# Fitting an antibody Fv to a charged, partly hydrophobic site on a YwpF-like protein

The site on this YwpF-like protein from Bacillales posed a problem of mixed chemistry. Its helices carried arginines, lysine and glutamates alongside hydrophobic side chains, and neighbouring strands and loops added more acidic and nonpolar surface. A binder had to cover the greasy patches without stranding the charges beside them.

The target sequence: MSLLKTFKMLSMTLVQGDQTIAIPLVDGIIINQENSHRSWILEMYVDKKDSTIFEQYNGSGELVEVKVVISYPENEPASFEVAVYAVKEIGDYVSVLLKGMLIRTRRKYALQLLTELVQDGLTGEKLITRFENDMRQRPHLKKDSAEI

The starting antibody Fv: VH: QVQLQQSDAELVKPGASVKISCKASGYILKDDAMHWVKQKPEQGLEWIGYIFIENGLFKYNEKFKGKATLTADKSSSTAYMQLNSLTSEDSAVYFCKMETFDYWGQGTTLTVSS VL: DIVMTQSQKFMSTSLGNRVSVTCKASQNIDDDLAWFQQKPGQSPKTLIYSASIRASGVPDRFTGSGSGTDFTLTINNVQSEDLAEYFCQQYYSSRWTFGGGTKLEIK

This is the structural model for those sequences.
């Protein structure tokens, strides 16, 4: 069973309030661990001058919103909420390592799961325990099945 | 039964700092975010930010950067919000709330006296 | 930020009547909208999430409708315990924003 999927990251935009900052990429990769809502890893290589903005976030624990175009240029940007884990010089470039989750998937899946568990009659500690387990295991939801 | 228990009301002087706590009891969900919300009677509700108790990752509303500092203690399942350089504009009721489940703290009233 | 507007700050009604509280978003938020009830001196309580799904334990006389930018909370057969302030909130973005609130009163 493969728990990792790898994608090409074509572009990155940092979101700060109402403003966006395009980050020119030398290269970029996205890795997904499908069994966790916090399982996205983004690594990008940028010129040194373009890495400076990430230093303030490096190791801080602050989550930032980024928009990335994945695999093909015509794809709609995906929004992630990520923390900067490392900023390292590598030769003439800087590697920036980010980890986090898709913004919409986190909330949409969680709320639909909660709805289905409550509809199945779960309450109290049983609801919480089952919710935690299912958020980790990501079972198919009734709504998701209907959309396929 | 899950409860969010906040620290008691505070009466403080301008320029001081205060640290409000929010303890989750009977609760084992580790991956949900704890949000903080400010309420003034005439201004409604304002979102301050959130923190994940499990790993300490956080996000602020830009309006509250520098004013609020969010921290957490995983071992006690407690989130904290420190408010700095208090002025009368900071007088409000402050709530903690879980992101997914409908659990709100009882609120902590902060009064900044002149 | 996404601005949430509740144009009516106060609404008056009689027991047993039907009232509608409106909320408008400054941009499309799909159905990522919640309604809260807050009684004096109490914490907010979730009534509706996903625009139209009642939270656990909420009476069926509370209904939510709308999507996109225009949302409505309808309270049928108003009871004395429904006298409260009602807020909408978007969670389309990770930066929550709230409507200004609507206070429901009985004549």
């Amino acid at each position: 069973m493969s728990l990792l999927k790898t994608f090409k990251m074509l572009s990155m935009t940092l979101v700060q309030g109402d403003q966006t900052i395009a980050i020119p990429l030398v290269d970029g990769i996205i890795i997904n661990q499908e069994n966790s809502h916090r399982s996205w890893i983004l690594e990008m290589y940028v010129d040194k001058k373009d890495s400076t903005i990430f230093e303030q976030y490096n190791g801080s624990g602050e989550l930032v919103e980024v928009k990335v175009v994945i695999s093909y240029p015509e794809n709609e940007p995906a929004s992630f909420e990520v923390a900067v884990y490392a900023v390292k010089e590598i030769g003439d470039y800087v590697s920036v390592l980010l980890k986090g989750m898709l913004i919409r998937t986190r909330r949409k899946y969680a709320l639909q799961l909660l709805t289905e568990l409550v509809q199945d009659g779960l309450t109290g500690e049983k609801l919480i325990t089952r919710f935690e387990n299912d958020m980790r295991q990501r079972p198919h939801l009734k709504k998701d099945s209907a959309e396929i | 039964q899950v409860q969010l228990q906040q620290s008691d009301a505070e009466l403080v002087k301008p320029g001081a700092s205060v640290k409000i706590s929010c303890k989750a009891s009977g609760y084992i969900l580790k991956d949900d975010a704890m949000h903080w919300v400010k309420q003034k009677p005439e201004q409604g509700l304002e979102w301050i930010g959130y923190i994940f108790i499990e790993n300490g990752l956080f996000k602020y509303n830009e309006k509250f950067k520098g004013k609020a500092t969010l921290t957490a203690d995983k071992s006690s399942s407690t989130a904290y919000m420190q408010l700095n350089s208090l002025t009368s504009e900071d007088s409000a009721v402050y709530f903690c709330k879980m992101e997914t489940f409908d659990y709100w703290g009882q609120g902590t009233t902060l009064t900044v006296s002149s | 930020d996404i601005v949430m507007t509740q144009s009516q700050k106060f609404m008056s009604t009689s027991l047993g009547n039907r009232v509608s509280v409106t909320c408008k978003a400054s941009q499309n938020i799909d159905d990522d909208l919640a309604w809260f009830q807050q009684k004096p001196g109490q914490s907010p309580k979730t009534l509706i999430y996903s625009a139209s799904i009642r939270a656990s334990g909420v009476p069926d006389r509370f209904t939510g409708s709308g999507s996109g930018t225009d949302f409505t909370l309808t309270i049928n057969n108003v009871q004395s315990e429904d006298l409260a302030e009602y807020f909408c909130q978007q969670y389309y973005s990770s930066r929550w924003t709230f409507g200004g609130g609507t206070k429901l009163e009985i004549k």

Every effect on binding described here came from computation on modelled structures, not from experiment. Numbering is sequential along each chain. Binder residues are labelled heavy or light, and each variant was compared with the reference, the best design up to that point.

## Heavy Tyr59 and light Trp56

Putting tyrosine in place of heavy Lys59 and tryptophan in place of light Ser56 greatly loosened the starting design's predicted grip. The tyrosine lay against target Leu63 but gave up the lysine's salt bridge to target Glu81. Light position 56 made no stable contact either way, so the lost charge pair was the likelier cause.

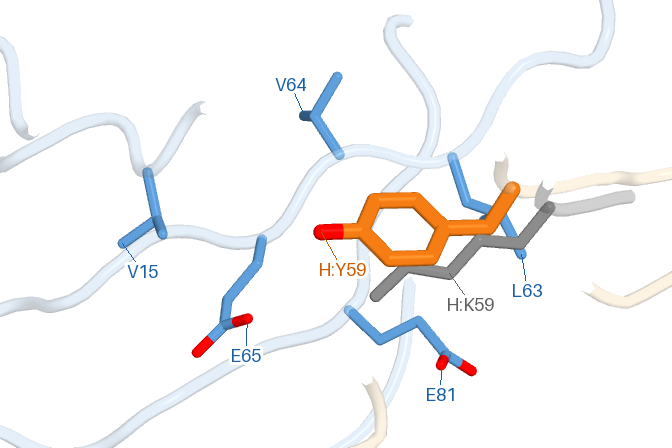
Tyrosine (orange) in place of heavy Lys59 (gray), with target residues including Leu63 and Glu81 in blue. Each close-up shows one of several predicted models, with close polar atoms joined by dashes; some don't hold up in repeat predictions, and the text doesn't count them.

## Heavy Ser57 and Lys99

With serine in place of heavy Leu57 and lysine in place of heavy Glu99, the modelled interaction lost strength against the reference. The binder shifted, the serine lost target Gly61, and the lysine kept neither the salt bridge to target Arg106 nor the contact with Arg107. A positive charge probably suited those arginines poorly.

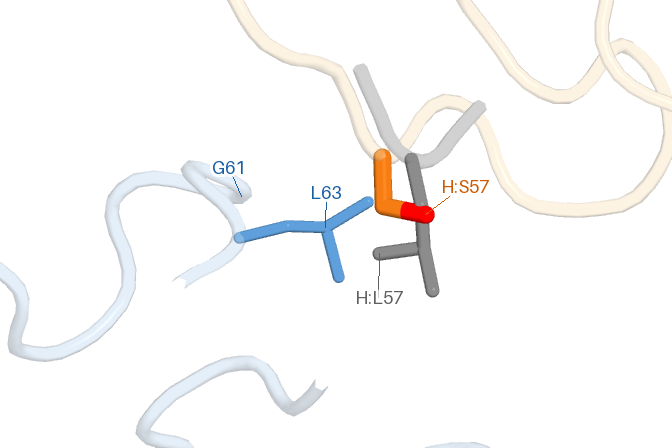
Serine in place of heavy Leu57 near target Gly61 and Leu63, with the old binder laid onto the new pose.

## Heavy Ile57 and Ala58

The binder with isoleucine in place of heavy Leu57 and alanine in place of heavy Phe58 was predicted to fall far short of the reference. It could not be placed reliably, so its contacts were unknown. The phenylalanine had rested along target Ser60, Gly61 and Glu62, a surface that alanine's methyl group could hardly cover.

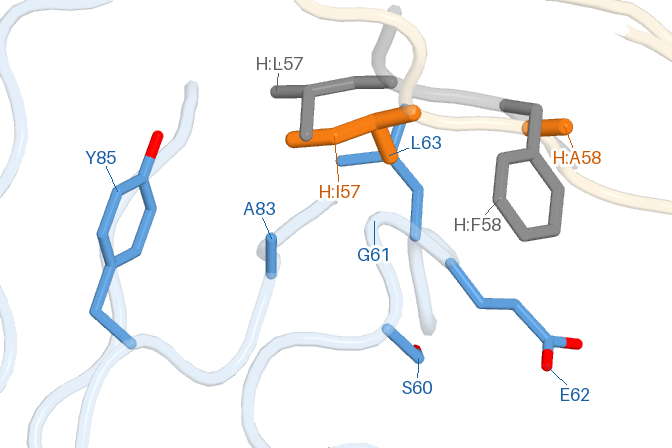
Isoleucine and alanine in place of heavy Leu57 and Phe58, laid onto the earlier pose near target Ser60 to Leu63.

## Heavy Thr58 and Ile101

With threonine in place of heavy Phe58 and isoleucine in place of heavy Phe101, the computed affinity was far lower than the reference's. Again no trustworthy pose emerged. The rings had covered separate patches, the target's Gly61 loop and its hydrophobic surface around Phe131, and either loss could have mattered.

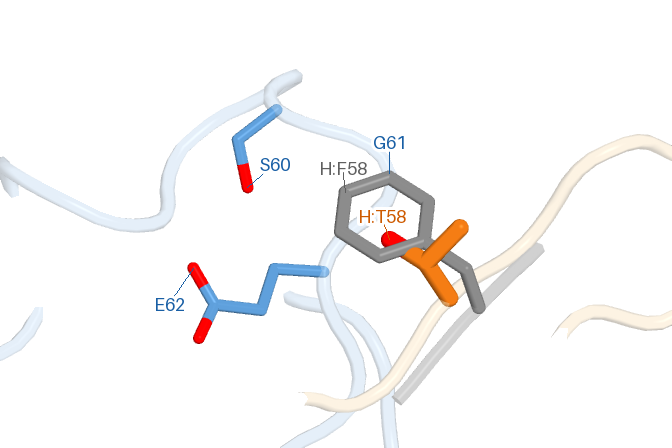
Threonine in place of heavy Phe58, with target Ser60, Gly61 and Glu62.

## Heavy Ile29 and Leu101

Introducing isoleucine in place of heavy Leu29 and leucine in place of heavy Phe101 improved the predicted grip. Both new residues touched less: the isoleucine only grazed target Glu132, and the leucine kept target Ile128 and Phe131 but lost Leu114 and Leu127.

However, heavy Asp31 gained a backbone hydrogen bond to target Glu132, despite their like charges, and heavy Asp32 settled against target Phe131, which heavy Leu29 had contacted. The benefit may therefore have come from a resettling of the first heavy loop. This variant became the reference.

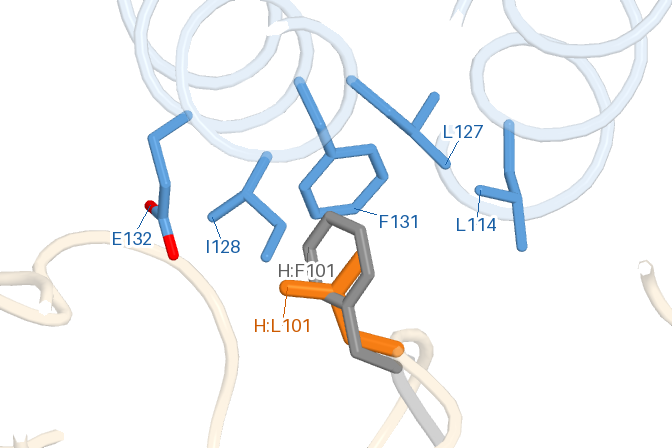
Leucine in place of heavy Phe101, with target Leu114, Leu127, Ile128 and Phe131.

## Heavy Glu27 and Ser57

The interaction was predicted to weaken with glutamate in place of heavy Tyr27 and serine in place of heavy Leu57. The tyrosine had covered target Ile128, Thr129 and Glu132, whereas the glutamate found no lasting partner. The serine again lost target Gly61. Both mutations removed packing surface, a plausible cost.

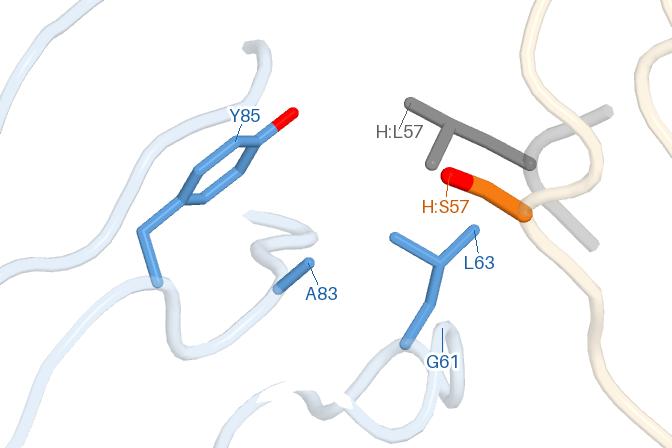
Serine in place of heavy Leu57, with target Gly61, Leu63, Ala83 and Tyr85.

## Heavy Val27 and Lys29

The binder with valine in place of heavy Tyr27 and lysine in place of heavy Ile29 badly underperformed the reference in the prediction. Neither new residue held a contact, and the pose changed. Since the isoleucine had contributed little directly, the tyrosine's packing was the more visible loss, although the lysine could also have disturbed the loop.

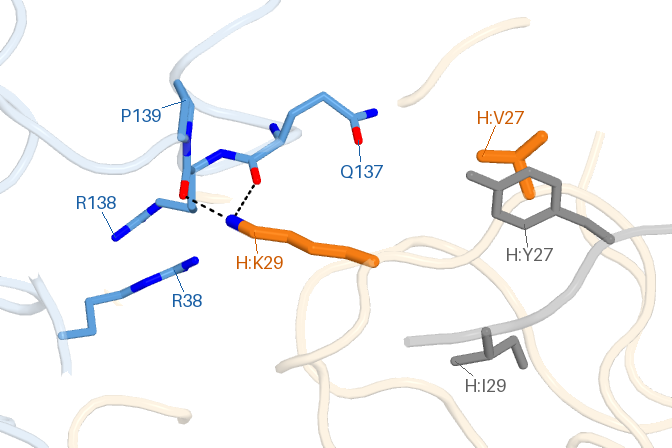
Valine and lysine in place of heavy Tyr27 and Ile29 near target Arg38 and Arg138, with the old binder laid onto the new pose.

## Heavy Ser57 and light Glu92

With serine in place of heavy Leu57 and glutamate in place of light Tyr92, the expected affinity was far below the reference's. The glutamate formed a salt bridge with target Arg104, where the tyrosine had packed, and the serine touched only target Leu63. Charged groups must shed water to pair, so the new bridge may not have repaid the lost packing.

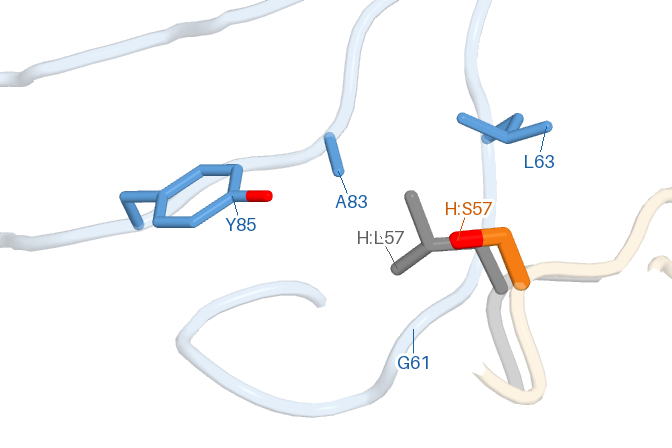
Serine in place of heavy Leu57, shown beside target Gly61 and Leu63.

## Light Glu31 and Arg91

Putting glutamate in place of light Asp31 and arginine in place of light Tyr91 loosened the modelled grip. The longer acid lost the salt bridge to target Lys108, so keeping the charge did not preserve the pairing. The arginine only brushed target Arg107 and Leu111, against which the tyrosine had rested, perhaps because this surface was already positive.

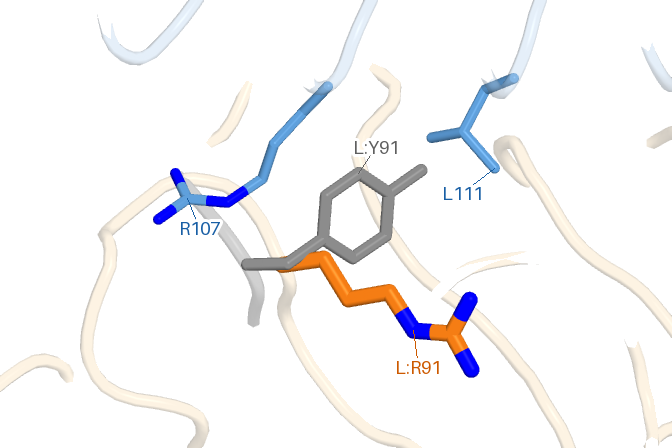
Arginine in place of light Tyr91, with target Arg107 and Leu111.

## Heavy Ala58 and light Leu92

With alanine in place of heavy Phe58 and leucine in place of light Tyr92, the computed interaction lost much of its strength. In an altered pose, the alanine kept the backbone hydrogen bonds to target Gly61 and Leu63 but none of the ring's packing, and the leucine lost target Arg104. Backbone pairing apparently could not make up for the missing rings.

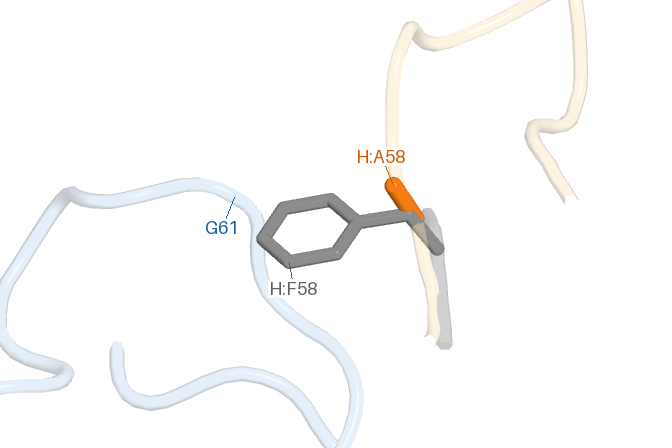
Alanine in place of heavy Phe58 near target Gly61, with the old binder laid onto the new pose.

## Heavy Leu27 and Arg31

The binder with leucine in place of heavy Tyr27 and arginine in place of heavy Asp31 was predicted to trail far behind the reference. No dependable pose was found. The aspartate had touched target Met135 and formed a salt bridge with Arg136, so reversing its charge may have added repulsion to the loss of the tyrosine ring.

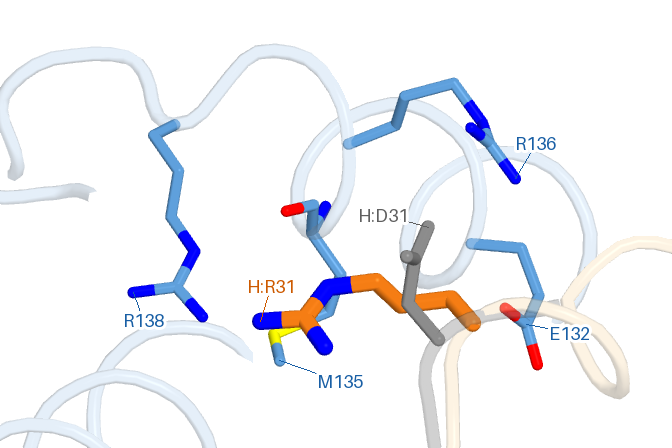
Arginine in place of heavy Asp31, laid onto the earlier pose near target Glu132, Met135 and Arg136.

## Heavy Glu31 and light Thr94

With glutamate in place of heavy Asp31 and threonine in place of light Ser94, the predicted affinity was higher than the reference's. The glutamate kept the aspartate's contacts, including the bridge to target Arg136, and added packing against target Glu132. The threonine kept the hydrogen bond to target Glu81 and also packed against it and target Ile103.

Each mutation added one carbon while preserving the polar group, which probably improved the fit, even though heavy Glu54 lost its own bridge to target Arg136. Both were carried into the new reference.

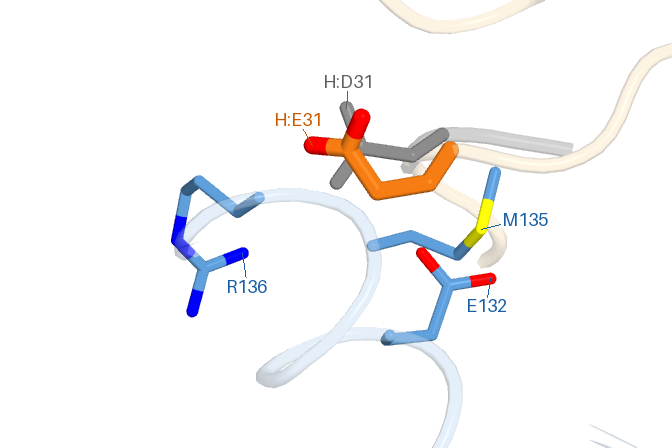
Glutamate in place of heavy Asp31, with target Glu132, Met135 and Arg136.

## Heavy Leu29 and Asp31

Restoring leucine in place of heavy Ile29 and aspartate in place of heavy Glu31 loosened the predicted grip. The leucine met target Phe131 and Met135, and the aspartate paired with target Arg138 instead of Arg136. Meanwhile heavy Lys30 lost its backbone bond to target Glu132, and heavy Asp32 left target Phe131. The seating of the whole loop seemed to matter more than the leucine's own contacts.

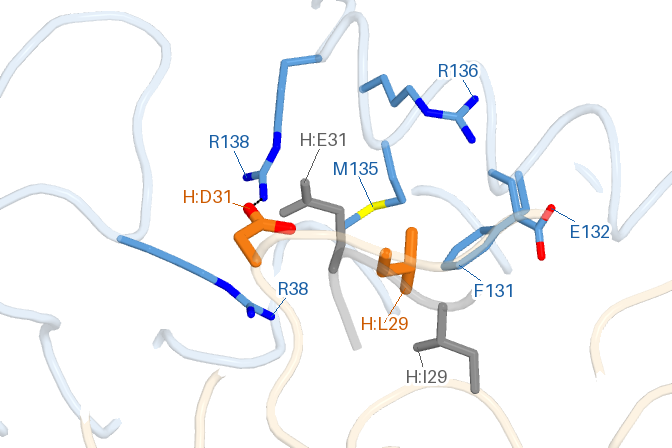
Leucine and aspartate in place of heavy Ile29 and Glu31, with target Phe131, Met135, Arg136 and Arg138.

## Heavy Thr30 and Asn31

With threonine in place of heavy Lys30 and asparagine in place of heavy Glu31, the modelled interaction kept about the same strength. Both residues retained their backbone bonds to target Glu132 and added hydrogen bonds to it. Those gains, and relief from neighbouring negative charges, may have offset the lost bridge to target Arg136. The reference stood.

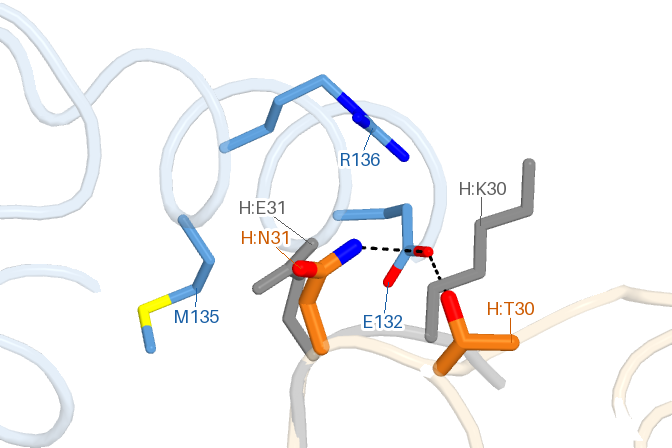
Threonine and asparagine in place of heavy Lys30 and Glu31, with target Glu132, Met135 and Arg136.

## Heavy Lys26 and Thr30

Introducing lysine in place of heavy Gly26 and threonine in place of heavy Lys30 left the computed grip essentially unchanged. The new lysine found no stable partner. The threonine again added a hydrogen bond to target Glu132, but heavy Leu101 lost target Ile128, so small changes may have cancelled. Neither mutation was kept.

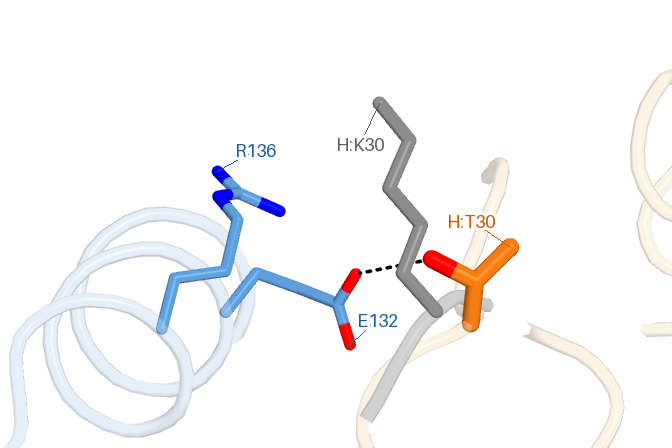
Threonine in place of heavy Lys30, with target Glu132 and Arg136.

## Heavy Val58 and Phe101

With valine in place of heavy Phe58 and phenylalanine in place of heavy Leu101, the expected affinity was far lower than the reference's. The valine kept the backbone pairing but packed only against target Glu62. The restored ring regained target Leu114 and Leu127 while losing Ile128, and the first heavy loop shed contacts. Either mutation could have contributed.

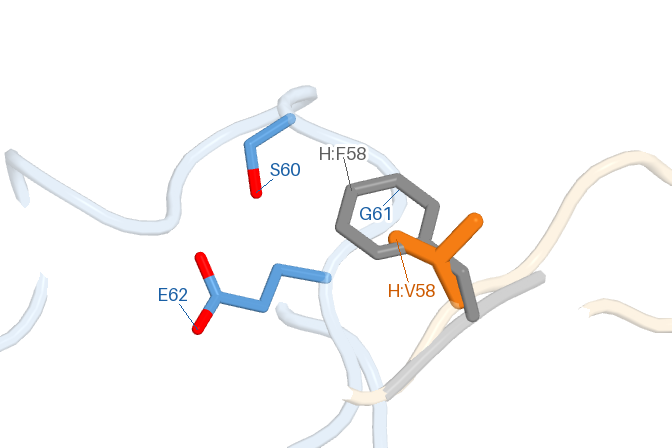
Valine in place of heavy Phe58, with target Ser60, Gly61 and Glu62.

## Heavy Lys50 and Glu52

Putting lysine in place of heavy Tyr50 and glutamate in place of heavy Phe52 weakened the predicted grip. Both rings had lain against target Leu63 and Arg106. The lysine paired with target Glu81 and the glutamate with target Arg38, but each also sat near the other's partner, a like charge. Repulsion and lost packing probably outweighed the new bridges.

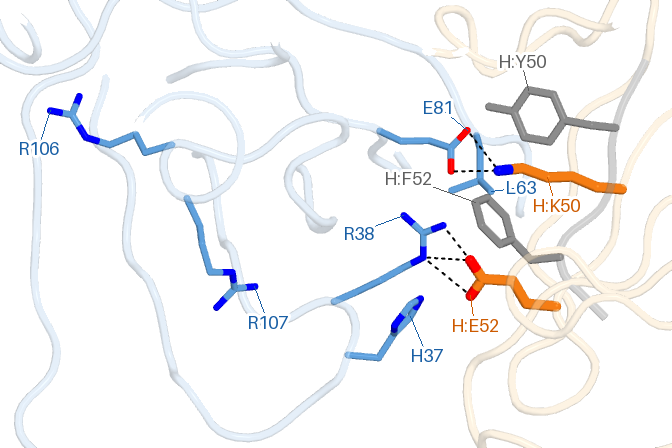
Lysine and glutamate in place of heavy Tyr50 and Phe52, with target Arg38, Leu63, Glu81 and Arg106.

## The resulting design

The best design carried heavy Ile29, Glu31 and Leu101 with light Thr94. Its interface was modelled with confidence, and it was predicted to bind far better than the starting Fv.

Its sequence: VH: QVQLQQSDAELVKPGASVKISCKASGYIIKEDAMHWVKQKPEQGLEWIGYIFIENGLFKYNEKFKGKATLTADKSSSTAYMQLNSLTSEDSAVYFCKMETLDYWGQGTTLTVSS VL: DIVMTQSQKFMSTSLGNRVSVTCKASQNIDDDLAWFQQKPGQSPKTLIYSASIRASGVPDRFTGSGSGTDFTLTINNVQSEDLAEYFCQQYYSTRWTFGGGTKLEIK

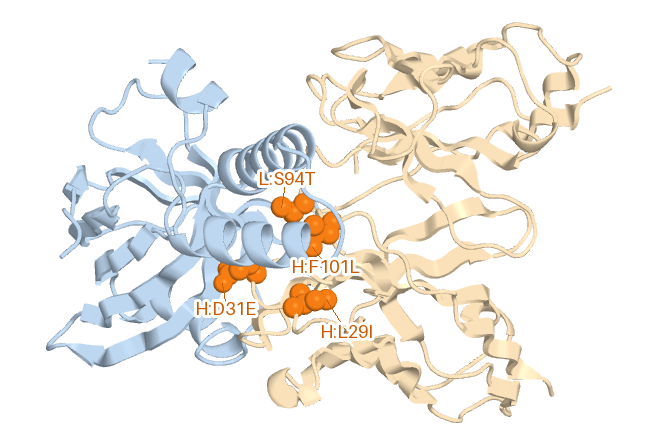
The final complex, with the target pale blue, the binder pale orange and the mutated side chains as orange spheres.

## What this target wanted from a binder

Around the target's Gly61 loop and Glu81, the predictions favored phenylalanine at heavy 58, leucine at heavy 57, aromatic rings at heavy 50 and 52, lysine at heavy 59 and threonine at light 94. Every variant that replaced heavy Phe58 fared far worse, though mutations always came in pairs and no single effect was isolated.

Along the target helix from Ile128 to Arg136, they favored tyrosine at heavy 27 and the combination of heavy Ile29 and Leu101. Heavy 31 suited glutamate, or asparagine alongside heavy Thr30. Against the basic stretch from target Arg104 to Lys108, they favored keeping the acids, including heavy Glu99 and light Asp31, and the tyrosines at light 91 and 92.

The predictions argued against turning those heavy-chain acids positive, shrinking heavy 57 to serine, and trading packed aromatic rings for charged side chains, even where a salt bridge resulted. They favored conservative changes of shape that preserved each position's chemistry.